Designing a nanobody against a Rhodococcus three-helix bundle

The nanobody covers a mostly helical surface where phenylalanines, a leucine and an isoleucine lie among arginines and acidic side chains. This surface belongs to a three-helix bundle dimerization domain-containing protein from Rhodococcus, and the sequence shown may be a single domain. All structures and binding outcomes here are computational predictions, not measured results.

Target: MGKKKDDADSKEAAALSDIAAAIKNDFPHLTDDDVAAMIARAREDFYNRPIRDFIPLFVERRIRAQLTNQKE

Starting nanobody: QVQLVESGGGLVQAGGSLRLSCAASGSTSGLDVMGWYRQAPGKQRELVAAITGRDSTLYGDFVKGRFTISRGNAKNTVYLQMNSLSVEDTAVYYCAAVTFYTDTDYDVYWGQGTQVTVSS

Predicted starting complex, target first:
Amino acid sequence: MGKKKDDADSKEAAALSDIAAAIKNDFPHLTDDDVAAMIARAREDFYNRPIRDFIPLFVERRIRAQLTNQKE
Amino acid sequence: QVQLVESGGGLVQAGGSLRLSCAASGSTSGLDVMGWYRQAPGKQRELVAAITGRDSTLYGDFVKGRFTISRGNAKNTVYLQMNSLSVEDTAVYYCAAVTFYTDTDYDVYWGQGTQVTVSS
């Protein structure tokens, strides 16, 4: 059980930063604030999930589905 | 119900390459994210790479461009091309698959692992 929470949070934050850049690259009309808000909202949907390493991809998956499907 | 079978592990010289494969079978209709973790003796399991059904990827920071994850045409198979291997890459490599049953709810399935040993 000795895994440090701060290291995991830092890795998640860094991966989310990379994902924000990728989304802006593919959808250049979005502002930094738009993307940050989308990430924060999507991350909240996965708040207490047990395996956090995948969360950045799950966040990106959800945002890209929303941006392309317009039904969500 | 999702079964994962890894293959492609083995012994390789430092600087060499290895290609891992993982095939998923069973109830795969909600399967979207697949990936690889590794665990060396005395260390915690750590993410190596993951890929979505839309081919978005995520790599562990230690990968540094040396490994490439990809997916087969049917999306039930994932590959890990591992180049420029060093002794620090020696570990058991586990396939993982994620099936979504809602937009936010999912299950994670694990393979049995395949040993990769890098000799100097």

Numbering runs sequentially along each chain, without an antibody scheme. Each step makes replacements in the template, the best design so far, within the nanobody's binding loops, CDR1 to CDR3.

1. Q: What does T52→S + T99→P do? A: The modelled interface is about as good as before, so the template stays. In CDR2, serine keeps threonine's contact with target L57, while CDR3 position 99 has no stable contact either way. Binder V33 gains contact with target L57, but binder D103 loses its salt bridge to target R62, and binder T104 leaves target F46 and R62.

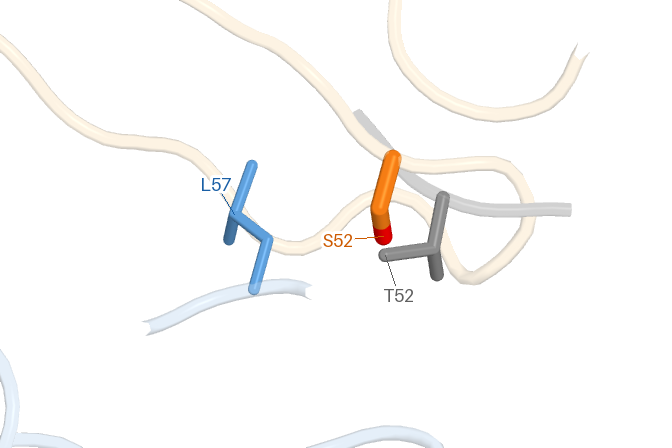
T52→S beside target L57, with the old side chain gray, the new one orange and the target residue blue. Throughout, dashed lines are the polar contacts of just the one model drawn; the discussion ignores those that don't recur across predictions.

2. Q: How does L58→N in CDR2 fare? A: The calculation disfavors it. The template's leucine rests against target L57, and the variant has no reliably predicted placement. A polar amide is probably a poor partner for that hydrophobic side chain.

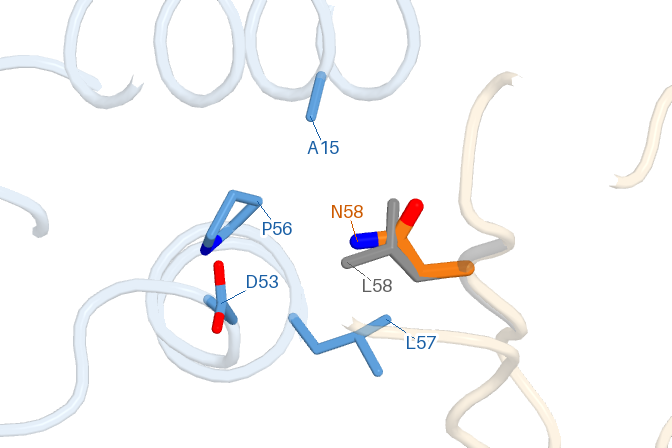
L58→N laid onto the template's pose, near target A15, D53, P56 and L57.

3. Q: What follows from F100→Q in CDR3? A: The modelled interface deteriorates. Binder F100 lies against target F58 and R61, and with glutamine the binding geometry becomes uncertain. A flat ring suits both aromatic and arginine neighbors, which may be what glutamine lacks.

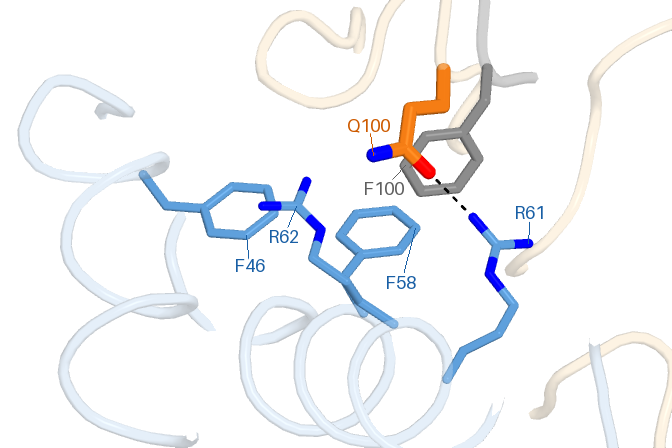
F100→Q with target F46, F58, R61 and R62.

4. Q: What about F100→Y + Y106→R, both in CDR3? A: This pair is disfavored by the calculation. Both original rings touch target F58, and binder Y106 also meets target F46 and R49. An arginine there could repel target R49, but no dependable pose emerges, and the added hydroxyl at position 100 may also matter.

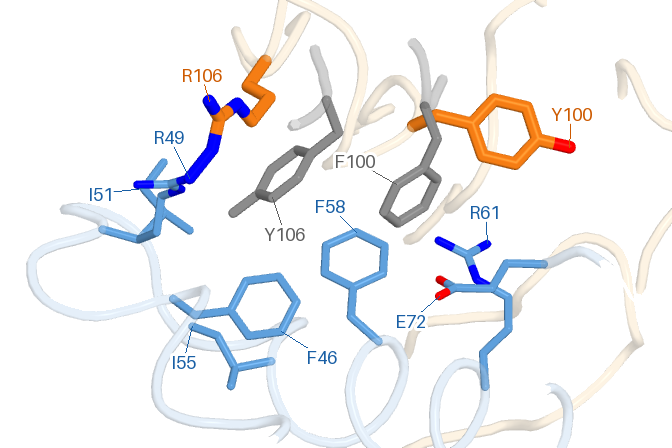
F100→Y + Y106→R among target residues including F46, R49, F58 and R61.

5. Q: What is the effect of T104→W in CDR3? A: It makes the modelled interface deteriorate. Threonine fits against target D45, F46 and R62, with a backbone hydrogen bond to target R49. The variant cannot be placed with confidence, perhaps because tryptophan is too bulky for this site.

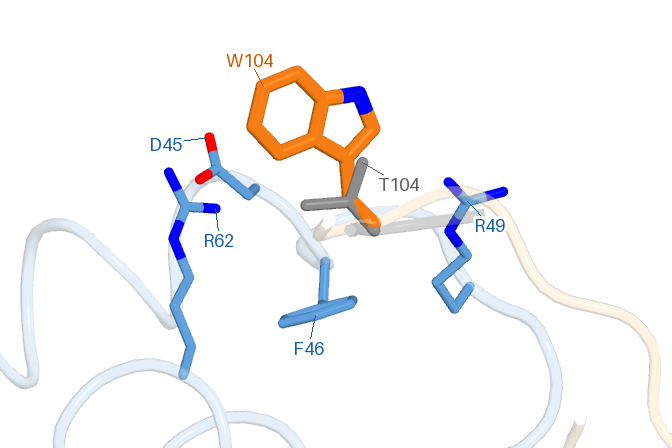
T104→W with target D45, F46, R49 and R62.

6. Q: How does D103→P + T104→I in CDR3 compare? A: The modelled interface improves greatly, and this design becomes the template. Position 103 trades its salt bridge with target R62 for proline's contact with target E72. Isoleucine keeps threonine's partners, target D45, F46 and R62, and the backbone hydrogen bond to target R49. Proline may stiffen the loop, and isoleucine may cover the target ring better, but neither can be credited alone.

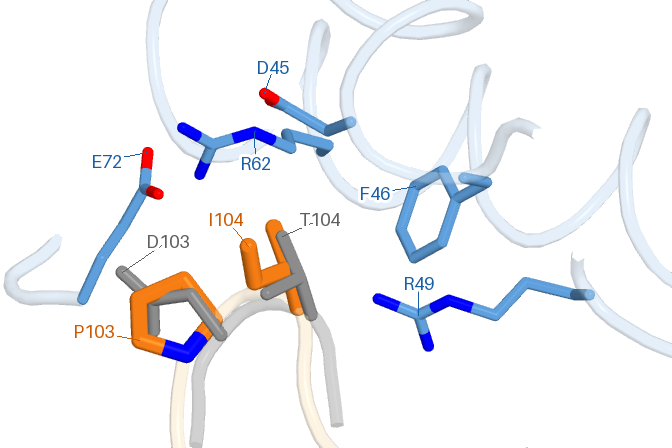
D103→P + T104→I with target D45, F46, R49, R62 and E72.

7. Q: What happens with F100→D + Y106→F? A: The calculation strongly disfavors it. The template's two rings both meet target F58, whereas the variant finds no trustworthy pose. A carboxylate beside that hydrophobic surface is a plausible cause, although losing the tyrosine hydroxyl could contribute.

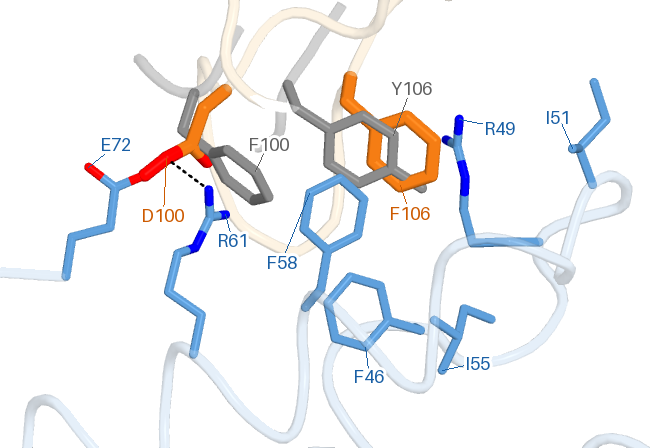
F100→D + Y106→F among target residues including F46, R49, F58 and R61.

8. Q: Where does V98→D + Y106→F in CDR3 lead? A: The modelled interface deteriorates, and the nanobody shifts. Aspartate keeps valine's contacts with target F54 and F58 and adds a salt bridge to target R49. The ring at 106 moves from target F46 and F58 to target N48, R49 and P50, and binder S56 loses its hydrogen bond to target E60. The new salt bridge may not repay the cost of rearranging and putting a charge against aromatic rings.

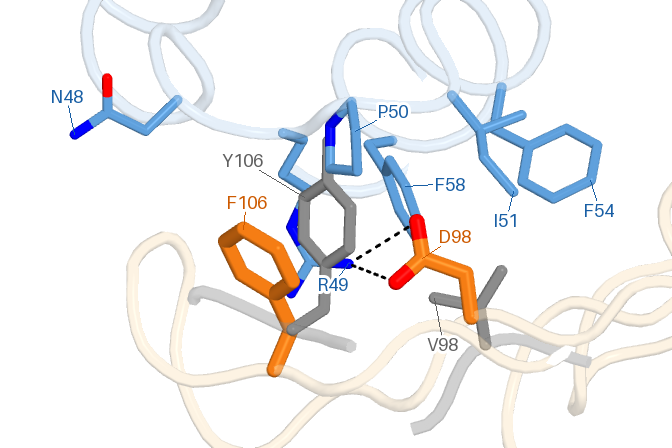
V98→D + Y106→F near target R49, P50, F54 and F58, with the template laid onto the new pose.

9. Q: What comes of T52→K + V98→I? A: A large deterioration of the modelled interface follows. Position 52 gives up target L57 and brings a positive charge near target R61, while isoleucine retains valine's contacts with target F54 and F58. Binder S56 again loses its bond to target E60. Charge repulsion is a likely factor, though the extra bulk at 98 cannot be excluded.

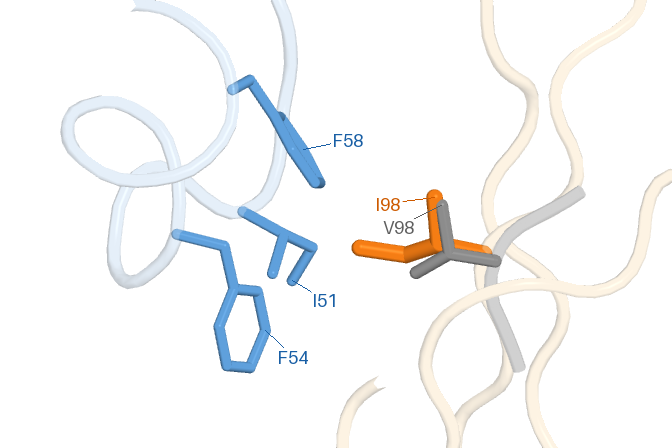
V98→I near target I51, F54 and F58, with the template laid onto the new pose.

10. Q: How does T99→V in CDR3 turn out? A: The calculation shows no real preference, and the template is kept. Neither side chain makes lasting contact with the target, which probably explains the indifference.

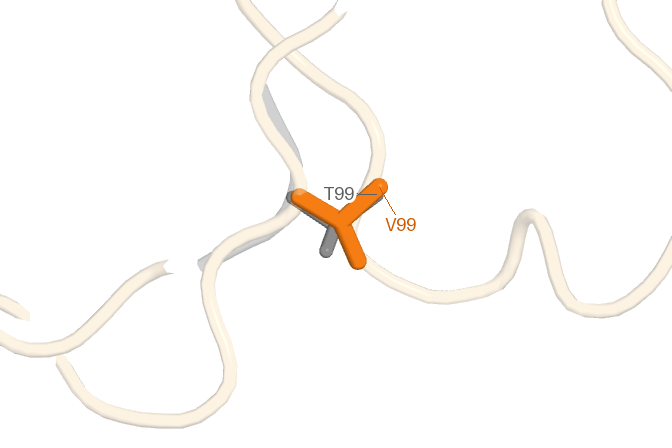
T99→V, with no target residue near enough to draw.

11. Q: What does T52→S do by itself? A: It is favored by the calculation and enters the template. Serine still touches target L57, binder V33 now does too, and binder R54 meets target R64 despite their like charges. Removing a methyl group may let the loops settle closer. The neutral result in step 1 could reflect either the accompanying proline or the earlier template.

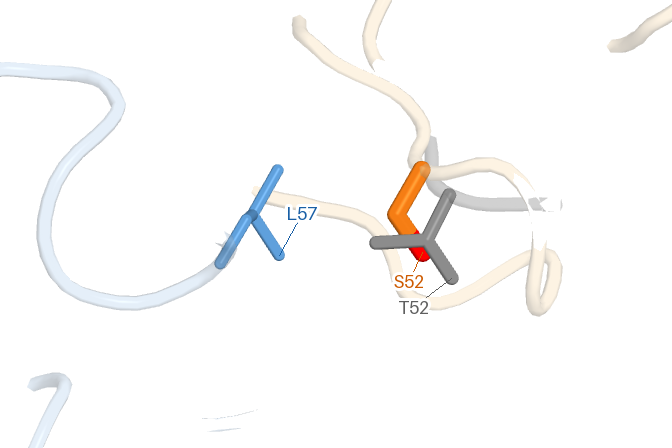
T52→S next to target L57.

12. Q: What is the result of F100→I? A: The modelled interface deteriorates sharply. In this template, phenylalanine touches target F46, F58 and R61, while the isoleucine variant has no settled placement. Together with step 3, this suggests that the site needs the broad, flat ring and that hydrophobicity alone is insufficient.

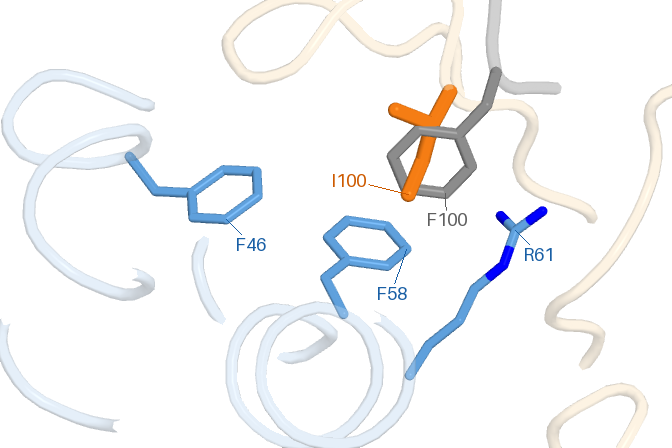
F100→I with target F46, F58 and R61.

13. Q: How does L58→K + I104→T fare? A: It is heavily disfavored by the calculation. Binder L58 sits against target P56 and L57, and binder I104 against target D45, F46 and R62. Both replacements put more polar groups at these sites, which may be costly, but the variant's pose is unreliable and their effects cannot be separated.

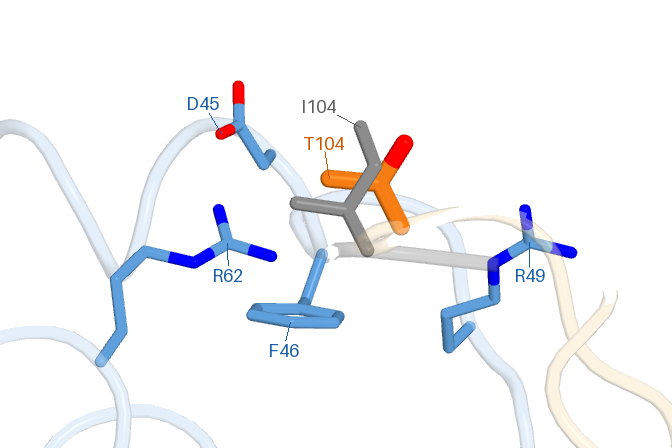
I104→T with target D45, F46, R49 and R62.

14. Q: What about D32→Y + Y106→R, in CDR1 and CDR3? A: Here the modelled interface deteriorates greatly. Tyrosine at 32 touches target F58 and R61 but forfeits aspartate's salt bridge to the latter. Arginine at 106 leaves target F46 and F58 without finding a stable partner, and binder I104 loses its backbone bond to target R49. The lost charge pair and the lost ring may both contribute.

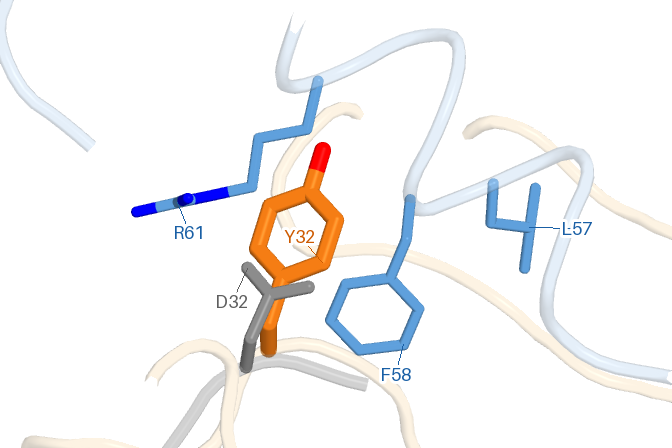
D32→Y with target L57, F58 and R61.

15. Q: What does P103→D + I104→T do? A: The calculation disfavors this return to the starting residues. Aspartate gives up proline's contact with target E72, restores the salt bridge to target R62 and adds a backbone hydrogen bond to target R61. Threonine keeps isoleucine's partners, and binder Q44 loses its hydrogen bond to target K4. As in step 6, loop shape or nonpolar packing may outweigh the salt bridge, though the contacts alone do not settle it.

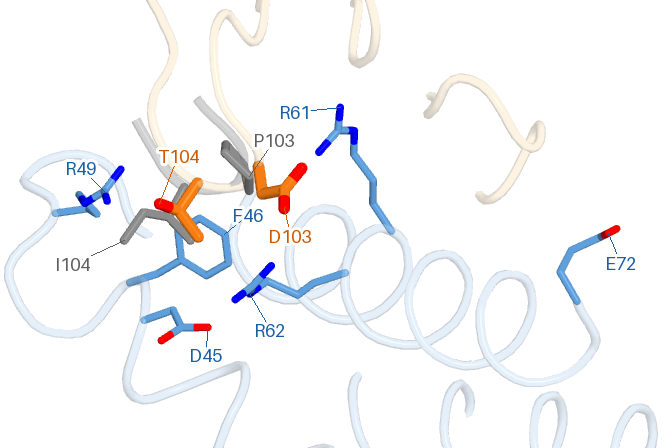
P103→D + I104→T with target D45, F46, R49, R61, R62 and E72.

16. Q: What follows from R54→Y + L58→I in CDR2? A: The modelled interface holds about level, so the template is unchanged. Tyrosine removes the like-charge pairing with target R64, lies against target R61 and R64, and hydrogen bonds to target Q70. Isoleucine keeps target L57 but loses target P56, and binder Q44 loses its bond to target K4. These gains and losses may cancel.

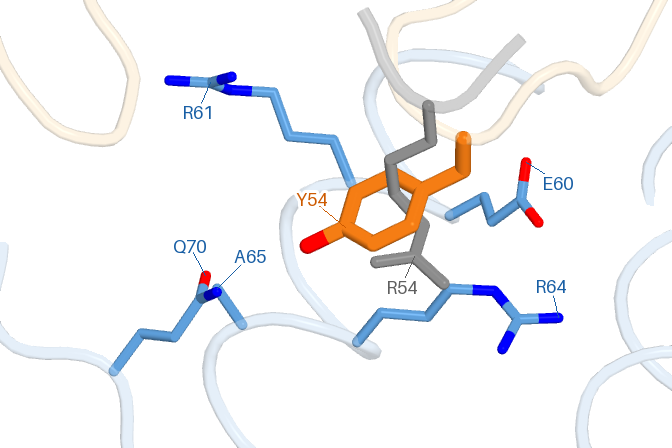
R54→Y with target E60, R61, R64, A65 and Q70.

The best design is the template from step 11, which carries T52→S + D103→P + T104→I. The calculation strongly favors it over the start and predicts its interface with confidence.

Final nanobody: QVQLVESGGGLVQAGGSLRLSCAASGSTSGLDVMGWYRQAPGKQRELVAAISGRDSTLYGDFVKGRFTISRGNAKNTVYLQMNSLSVEDTAVYYCAAVTFYTPIDYDVYWGQGTQVTVSS

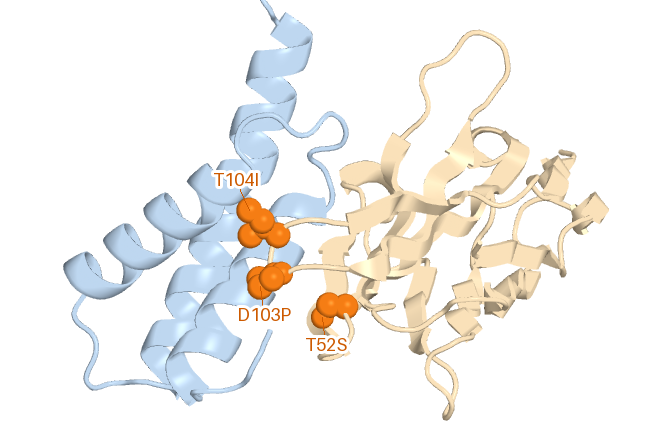
The whole final complex, with the target pale blue, the binder pale orange and side chains that differ from the start as orange spheres.

Against this target, the predictions favor nonpolar cover for the hydrophobic patch. Binder F100 and Y106 supply rings for target F46 and F58, with the clearest evidence for phenylalanine at 100. Binder V33 and V98 cover target F54 and F58, while target L57 is best served by a small residue at binder position 52 and an aliphatic one at 58. Binder P103 and I104 are favored as a pair.

Around the patch, the favored models pair binder D32 and D105 with target R61 and R49, and binder Y37 and S56 with target D53 and E60. The predictions argue against glutamine or isoleucine at binder position 100, asparagine at 58 and tryptophan at 104. Designs with a new charge at binder position 52, 58, 98, 100 or 106 are also disfavored, although each carries a second replacement that may share responsibility.